The target was lysozyme inhibitor LprI N-terminal domain-containing protein.

Target sequence: MIMTRTTTTGLGFAILLIAANLAQAASFDCDSKELKADEKAICDNRALNDADVKMVTTFELLSGLLAMGSRGTLQDEQTAWLKKRQECGADATCIKAAYDERLKQLGESYKNINRPL

Starting antibody Fv, with heavy (HC) and light (LC) chains each numbered sequentially: VH: EVQLVESGGGLVQPGGSLRLSCAASGFKFSSKDMNWVRQAPGKGLEWVGEILTTKLGGTTHYAESVKGRFTISRDDSKNSLYLQMNSLKTEDTAVYYCARLGTTYSGLSGDYYAFAPWGQGTTVTVSS VL: DIVMTQTPLSLSVTPGQPASISCKSSQSLLDPFGHTMLNWVLQKPGQSPQRLIYEASKRYSGVPDRFSGSGSGTDFTLKISRVEAEDVGVYYCMQIVGDATFGQGTKLEIK

A model of the two together, with the target as the first chain:
């Protein structure tokens, strides 16, 4: 009880990094009672959950490598893609195809950073 | 509907400190990178620094002119952005704006790549 | 830092006549996604800045079509085909391919 109060200081960022062990979900809380149909399907399917962890990890690494304007573009692409994934509803085949496409896009974006412009 | 309101400006002596605040409303503050931009009297706009979302580690970047003296922080639970200014110099005299760099998909706000909205600013005067 | 150089620093225009503002950057503003990260911003007297143009040539919603932007690489131009009284203010170019930097500003006045 008492030990939990001292973790709210300037080290909260470091604690979040440790807590991002991905046991719950990479991009959303699978224990939430407000899960949408696509989110429930991802939480109930090990392969989809693993794809989400990989996608979010890749996205966050890229975000840290990109400068102001390009970071904004990446964030807008992510928002648009999440809407497309939500349109799949609980259809696991649709969701898997969405993750496959996004991971390919993120991979190509990464290659463009590591090459001369 | 979307608003940014700066506060905390005032008169301070060289070498002094001041903390500016920016209250945000009308958008999901926690999902946006935030910026400070300043304008010295009769001069142009100068970017001061940015802070990324907490999800991206809350990383900060600063203009060379303020690096080591200014610190940007955010409190997502209060929808607030802060600028701690230390070791102030007369050249820091300016109107200070908080600003959001738009990442909105085209069609809703139309602010893609814009600093928008802008607040009204808060004036900092560094003078002996 | 990417240096943004505007010319002229001020201009005075008869209403209805065109105006042209140049912005040059110290390095290419092309980002890794193929976007040209050059914006134009207007600050009307006594007001906060407002958006005009993004990606060198694209108008934000609500910006009159008499404003047009062009250019690539390091050389950019903002044109106003017919200046109106409401166009008075200071125009800035700004880049965001790196940490944001602004041109010095161009003050537009009506003769």
């Amino acid at each position: 009880m008492i030990m939990t109060r001292t973790t709210t200081t300037g080290l909260g960022f470091a604690i979040l990094l440790i807590a991002a062990n991905l046991a719950q979900a990479a991009s959303f809380d699978c224990d939430s009672k407000e899960l949408k149909a696509d989110e429930k399907a991802i939480c109930d399917n090990r392969a989809l959950n693993d794809a989400d962890v990989k996608m979010v990890t890749t996205f966050e690494l890229l975000s840290g490598l990109l400068a102001m304007g390009s970071r904004g573009t990446l964030q807008d692409e992510q928002t648009a893609w999440l809407k497309k994934r939500q349109e799949c509803g609980a259809d696991a085949t649709c969701i898997k195809a969405a993750y496959d496409e996004r991971l390919k896009q993120l991979g190509e974006s990464y290659k463009n950073i590591n090459r001369p412009l | 509907e979307v608003q940014l309101v700066e506060s905390g400006g005032g008169l301070v002596q060289p070498g002094g400190s001041l903390r500016l605040s920016c209250a945000a409303s009308g958008f999901k503050f926690s999902s946006k990178d935030m910026n400070w931009v300043r304008q010295a009297p009769g001069k142009g706009l100068e970017w001061v620094g940015e802070i990324l979302t907490t999800k991206l580690g809350g990383t900060t970047h600063y203009a060379e002119s303020v690096k080591g003296r200014f610190t940007i922080s955010r409190d997502d639970s209060k929808n607030s952005l802060y600028l701690q200014m230390n070791s102030l110099k007369t050249e820091d005299t300016a109107v200070y704006y908080c600003a959001r760099l738009g990442t909105t998909y085209s069609g809703l706000s139309g602010d893609y790549y814009a600093f928008a909205p802008w607040g009204q600013g808060t004036t900092v005067t560094v003078s002996s | 830092d990417i240096v943004m150089t505007q010319t002229p620093l001020s201009l005075s225009v008869t209403p209805g006549q065109p105006a042209s503002i140049s912005c040059k950057s110290s390095q290419s503003l092309l980002d890794p996604f193929g976007h040209t990260m050059l914006n134009w911003v207007l600050q009307k007297p006594g007001q906060s800045p407002q958006r005009l143009i993004y990606e060198a040539s694209k108008r934000y919603s609500g910006v009159p079509d008499r404003f047009s932007g062009s250019g690539s690489g390091t050389d950019f131009t903002l044109k106003i085909s017919r200046v109106e009284a409401e166009d008075v203010g200071v125009y800035y170019c700004m880049q965001i391919v790196g940490d944001a930097t602004f041109g010095q500003g161009t003050k537009l006045e009506i003769k």

All structures and binding outcomes here came from computational prediction, not measurement.

## Variant 1: HC D33E

HC D33 in CDR-H1, which formed a salt bridge with target R71, was lengthened to glutamate. Predicted binding was essentially unchanged. The glutamate kept the bridge, rested against the arginine and hydrogen-bonded to target Q75, suggesting that either acid could reach its partner. The starting design remained the parent sequence.

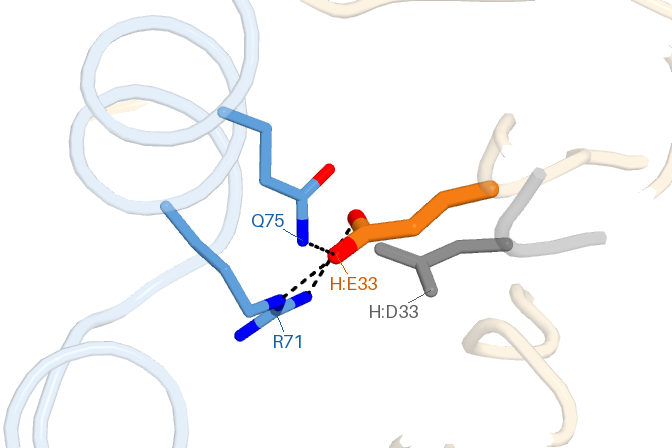
HC D33E beside target R71 and Q75, with the old side chain gray, the new one orange and target residues blue. Here and below, any dashes link polar atoms that lie close in one sampled model; the text goes by what most predictions agree on, which may be fewer bonds.

## Variant 2: HC T103S and T104P

In CDR-H3, HC T103 lay against target G72, and HC T104 grazed target D76. With serine and proline in their places, the variant ranked about level and was set aside. The serine made no consistent contact and the proline remained marginal, so neither threonine appeared essential.

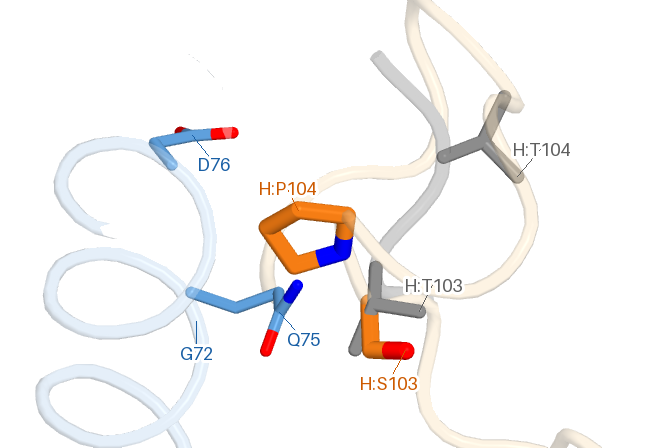
HC T103S and T104P near target G72, Q75 and D76, with the old binder overlaid on the new pose.

## Variant 3: HC D33H

Histidine replaced HC D33, the salt-bridge partner of target R71. The calculation showed no clear preference, and aspartate stayed. The ring packed against the arginine without a bridge, which may have offset the lost charge pairing.

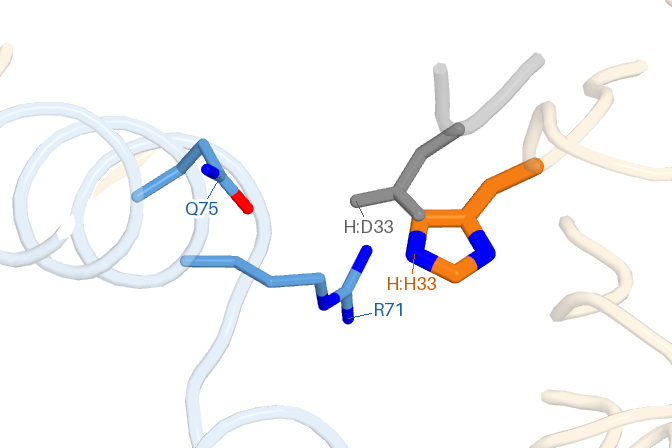
HC D33H beside target R71 and Q75.

## Variant 4: HC K28P and K55R

Proline replaced HC K28 in CDR-H1, which had no lasting target contact. Arginine replaced HC K55 in CDR-H2, which only brushed target A26, S27 and E60. Computed binding went up sharply, and this became the parent sequence.

HC R55 packed against target E60, formed a salt bridge with it and hydrogen-bonded to the target A26 backbone, while HC P28 grazed target T79. The pose shifted: HC K32 gained a salt bridge to target D76 and a hydrogen bond to target T79, HC D33 settled against target R71, and LC F33 left target T73. Arginine's ability to engage several acceptors plausibly helped, as might a stiffer CDR-H1, but neither replacement was tested alone.

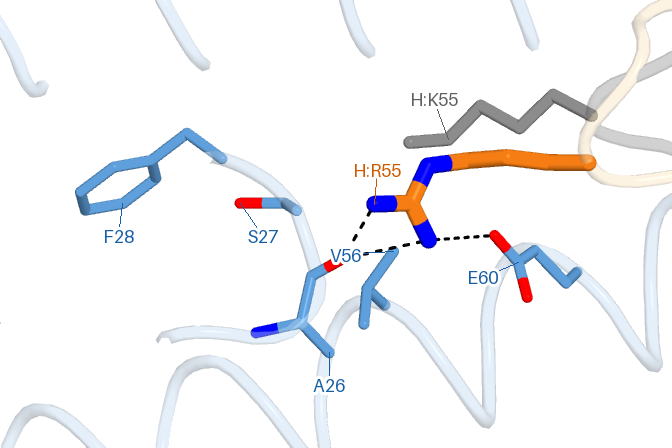
HC K55R with target A26, S27, V56 and E60.

## Variant 5: HC D33Y and Y112A

HC D33, now engaging target R71 and Q75, became tyrosine. HC Y112 in CDR-H3, lying against target T79, A80 and K83, became alanine. The ranking hardly moved, and neither was kept.

HC Y33 packed against target R71 and Q75, while the alanine made no stable contact. HC K32 lost its links to target D76 and T79, but HC Y105 gained a backbone hydrogen bond to target D76, so gains and losses may have balanced.

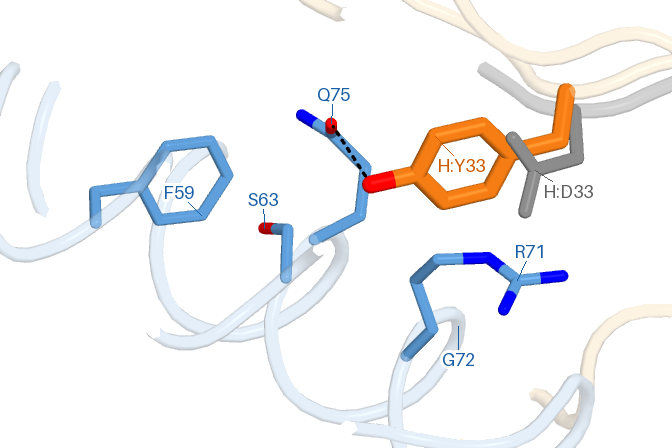
HC D33Y among target F59, S63, R71 and Q75.

## Variant 6: HC D33L and Y112N

Leucine replaced HC D33, bonded to target R71 and Q75, and asparagine replaced HC Y112 alongside target T79, A80 and K83. The calculation strongly disfavored the pair. No reliable pose emerged, leaving the new contacts unknown. Leucine, unlike the tolerated residues at HC position 33, had no polar group to offer these polar neighbors, though its effect was not isolated.

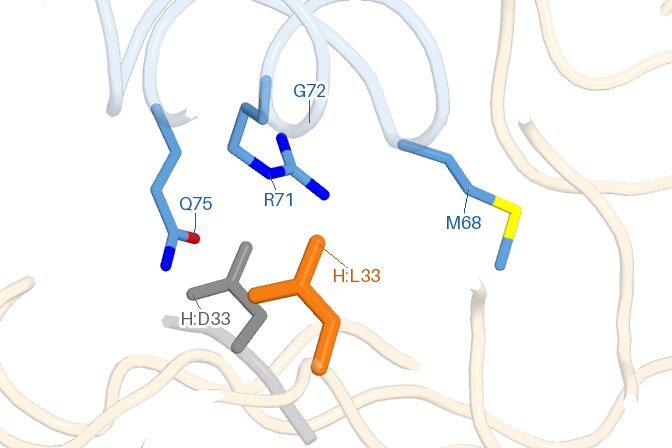
HC D33L with target M68, R71, G72 and Q75.

## Variant 7: HC Y112H and LC M37W

Histidine replaced HC Y112, which touched target T79, A80 and K83, and tryptophan replaced LC M37 in CDR-L1, which covered target G69. The variant ranked lower.

The histidine made no persistent contact, the tryptophan spanned target G69 and S70, and HC R55 lost its hydrogen bond to target A26 and packing with target E60. Since variant 5 had tolerated losing the tyrosine, the bulky tryptophan was the likelier cause.

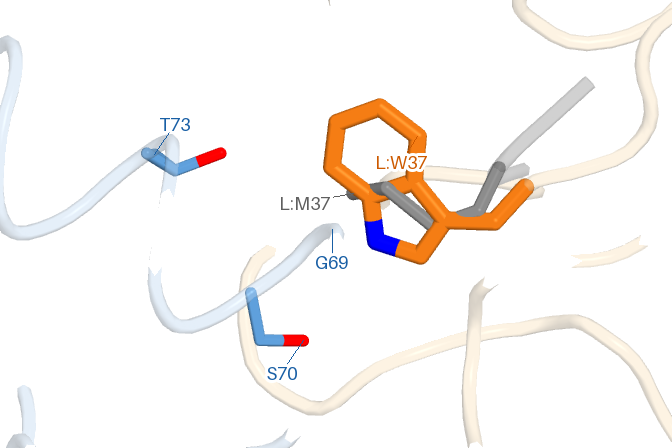
LC M37W beside target G69, S70 and T73.

## Variant 8: HC D111W and LC D31Y

Aromatics replaced two aspartates: HC D111 in CDR-H3, with no regular target partner, and LC D31 in CDR-L1, hydrogen-bonded to target S70. Predicted binding was greatly reduced.

The antibody adopted a different pose, in which the tyrosine merely skimmed target S63 and R71 and the tryptophan found no partner. A large ring may not have fitted beside target S70, although the HC replacement could also have contributed.

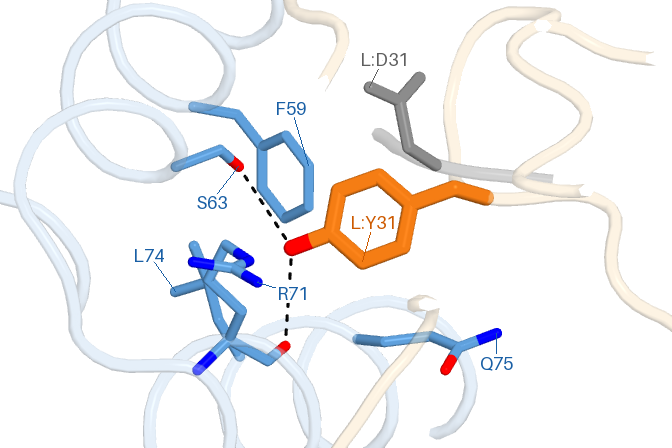
LC D31Y near target S63 and R71, with the old binder overlaid on the new pose.

## Variant 9: HC L56F and LC D99R

HC L56 in CDR-H2, resting on target E60 and S63, became phenylalanine. LC D99 in CDR-L3, just reaching target M68, became arginine. Computed binding went down.

The phenylalanine added target F59 to its contacts and the arginine stayed peripheral, while HC D33 lost its packing against target R71. Either the added bulk or the reversed charge might have disturbed the fit.

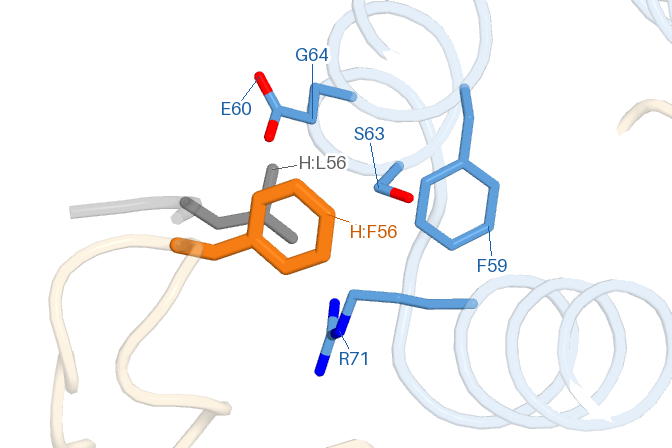
HC L56F with target F59, E60, S63 and R71.

## Variant 10: HC R100K and LC D31G

Lysine replaced HC R100 in CDR-H3, salt-bridged to target D76, and glycine replaced LC D31, hydrogen-bonded to target S70. The variant ranked alongside the parent sequence and was not adopted.

Lysine preserved the bridge. The glycine lost contact, but LC P32 moved against target S70, and LC F33 left target N112. The hydrogen bond thus seemed dispensable, pointing toward bulk as the problem in variant 8.

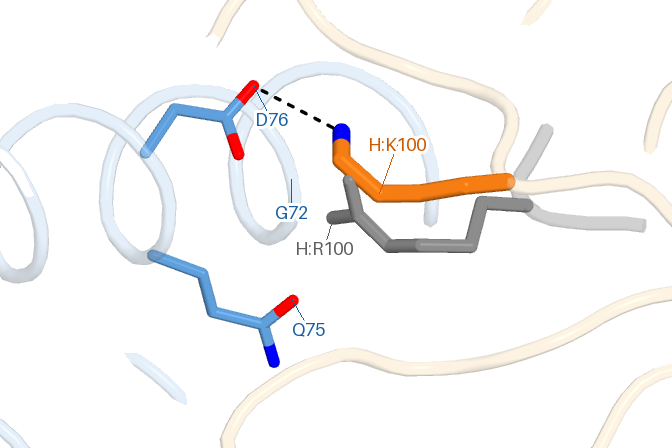
HC R100K beside target G72, Q75 and D76.

## Variant 11: HC Y113F

This replacement removed the hydroxyl from HC Y113 in CDR-H3, which lay against target D76. Predicted binding improved, giving a new parent sequence.

The phenylalanine had no sustained target contact, while LC P32 gained packing with target I113. Local contacts did not explain the improvement, which may have been indirect.

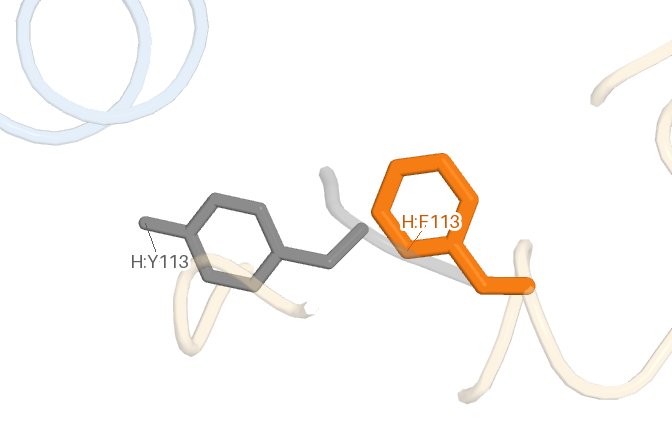
HC Y113F with the old binder overlaid on the new pose and no target residue near enough to draw.

## Variant 12: LC I96P and G98A

In CDR-L3, proline replaced LC I96, which packed against target M68 and G69 and shared a backbone-to-backbone hydrogen bond with the latter. Alanine replaced LC G98, lightly touching target A67 and M68. The pair ranked worse.

Those contacts all persisted, although LC F33 lost target N112. Both replacements restricted backbone freedom, so loop strain was possible, but the local contacts showed no cause.

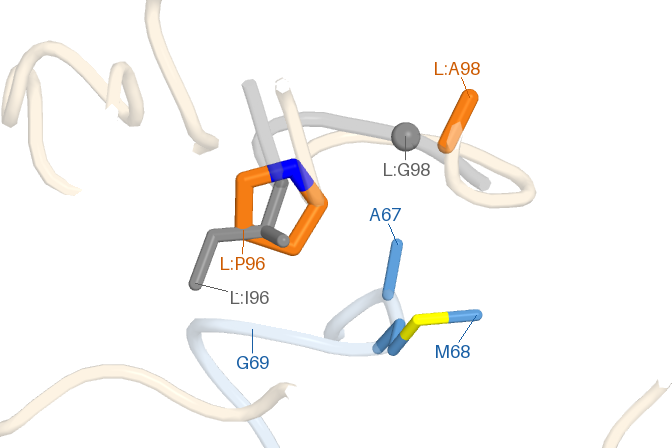
LC I96P and G98A beside target A67, M68 and G69.

## Variant 13: HC S31A and K32Y

In CDR-H1, HC S31, grazing target Q75, became alanine. HC K32, salt-bridged to target D76 and hydrogen-bonded to target T79 and the Q75 backbone, became tyrosine. Computed binding held roughly steady, and the parent sequence stayed.

The tyrosine packed against target Q75 and D76 and hydrogen-bonded to target D76 and T79, apparently standing in for lysine. The alanine remained peripheral, and HC D33 lost its backbone hydrogen bond to target Q75.

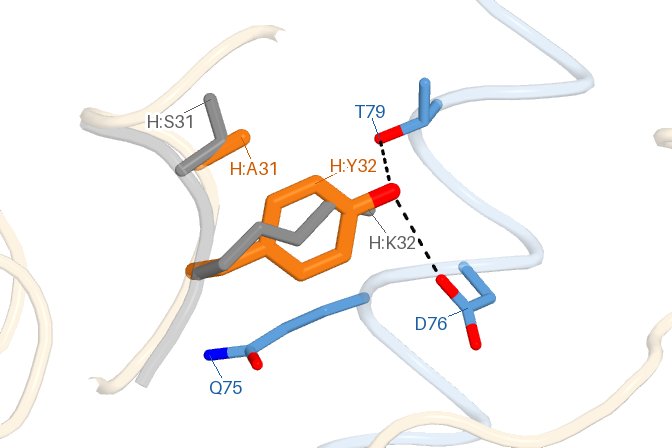
HC S31A and K32Y with target Q75, D76 and T79.

## Variant 14: HC T103G and F113D

In CDR-H3, glycine replaced HC T103, now only brushing target D76, and aspartate replaced HC F113, which lacked a stable contact. The calculation favored this variant, and both replacements were carried forward.

The glycine lightly touched target G72, T73 and D76, the aspartate had no regular partner, and HC E50 gained packing against target M68. Smaller residues may have let the loop settle more comfortably, though their separate contributions were unresolved.

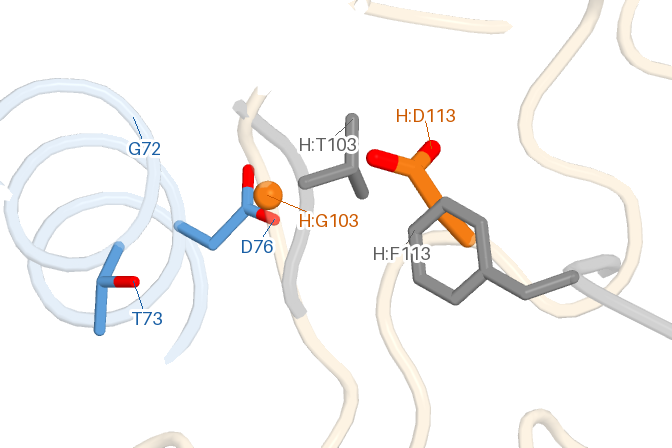
HC T103G and F113D with target G72, T73 and D76.

## Variant 15: HC S31Q and Y112N

HC S31, skimming target Q75 and T79, became glutamine, and HC Y112, now against target D76, became asparagine. Predicted binding was about the same, so neither was retained.

The glutamine hydrogen-bonded to target T79, and HC R55 gained contacts with target S27 and V56. Losses perhaps canceled these gains: the asparagine disengaged, HC K32 lost its bond to the target Q75 backbone, and HC D33 lost packing with target R71.

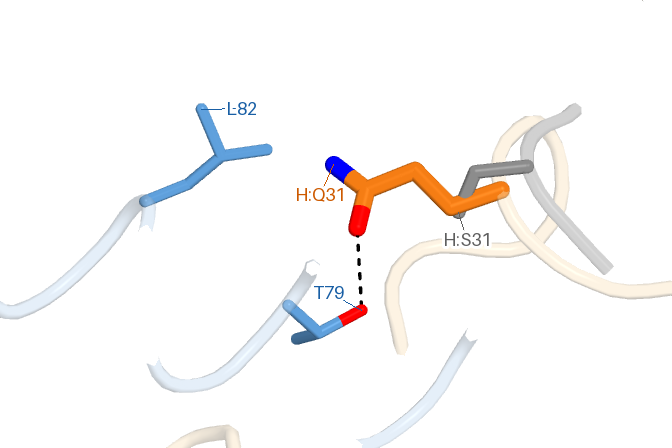
HC S31Q near target T79 and L82.

## Variant 16: HC S31L and L52E

Leucine replaced HC S31 at the edge of target Q75 and T79, and glutamate replaced HC L52 in CDR-H2, which leaned on target R71. A similar ranking left the parent sequence in place.

HC L31, P28 and K32 packed against target T79, though HC K32 lost its bond to target Q75. The glutamate kept the packing with target R71 and added a salt bridge, possibly redundant beside HC D33 and E50.

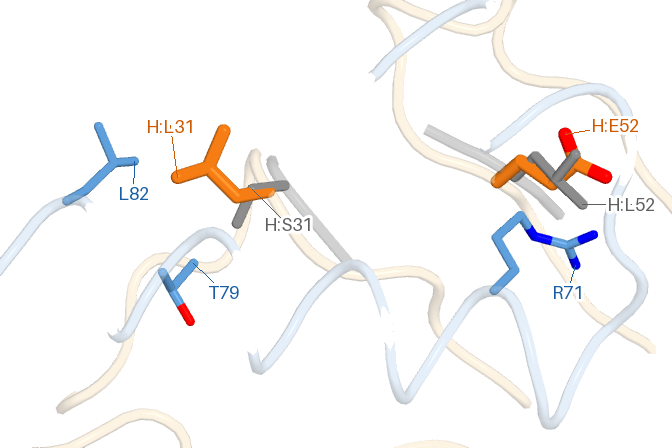
HC S31L and L52E with target R71, T79 and L82.

## Variant 17: HC N35V

Valine replaced HC N35 in CDR-H1, which made only glancing contact with target M68. Computed binding fell steeply.

The valine touched that methionine just as lightly, but the pose shifted. HC F115 gained packing with target M68, while hydrogen bonds were lost from HC K32 to target Q75 and T79 and from the HC D33 backbone to target Q75. The asparagine probably helped position the loops in a way that branched, nonpolar valine could not.

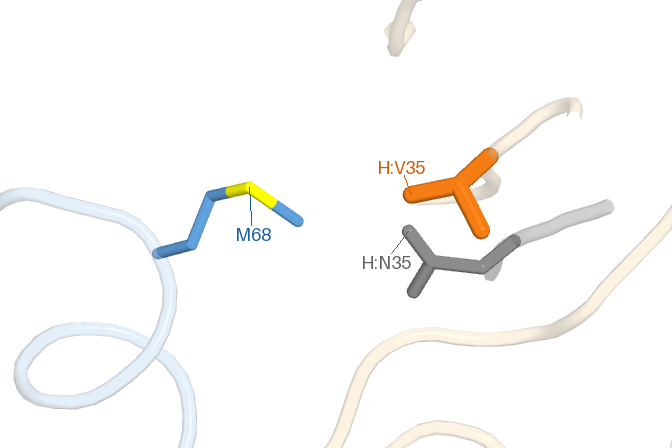
HC N35V beside target M68.

## The resulting design and the target's preferences

Variant 14 was the best overall and ranked far above the start. It carried HC K28P, K55R, T103G and Y113D (by way of phenylalanine), with the LC unchanged.

Final sequence: VH: EVQLVESGGGLVQPGGSLRLSCAASGFPFSSKDMNWVRQAPGKGLEWVGEILTTRLGGTTHYAESVKGRFTISRDDSKNSLYLQMNSLKTEDTAVYYCARLGGTYSGLSGDYDAFAPWGQGTTVTVSS VL: DIVMTQTPLSLSVTPGQPASISCKSSQSLLDPFGHTMLNWVLQKPGQSPQRLIYEASKRYSGVPDRFSGSGSGTDFTLKISRVEAEDVGVYYCMQIVGDATFGQGTKLEIK

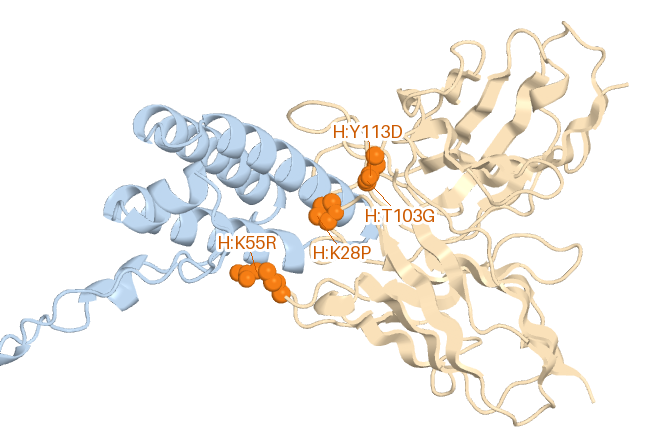
The final complex, with the target pale blue, the binder pale orange and side chains differing from the start as orange spheres.

The predictions favored a largely nonpolar cradle for target M68 and G69, built from HC W47 and L101 and LC M37, I96 and A100. Nearby, LC F33 covered target L66, S109, N112 and I113. Complementary charges completed the site: HC D33 and E50 faced target R71, HC K32 and R100 faced target D76, and HC R55 reached target E60. That arginine, together with HC P28, gave the largest predicted gain, and the smaller HC G103 and D113 were also favored as a pair.

Some positions accepted alternatives, often in paired replacements: glutamate, histidine or tyrosine at HC 33, tyrosine at HC 32 and lysine at HC 100. Extra contacts alone did not ensure a higher rank. The calculation most clearly favored keeping asparagine over valine at HC 35. With less certainty, because each came with another replacement, it favored avoiding leucine at HC 33, large aromatics at LC 31, LC 37 and HC 56, and a more constrained CDR-L3.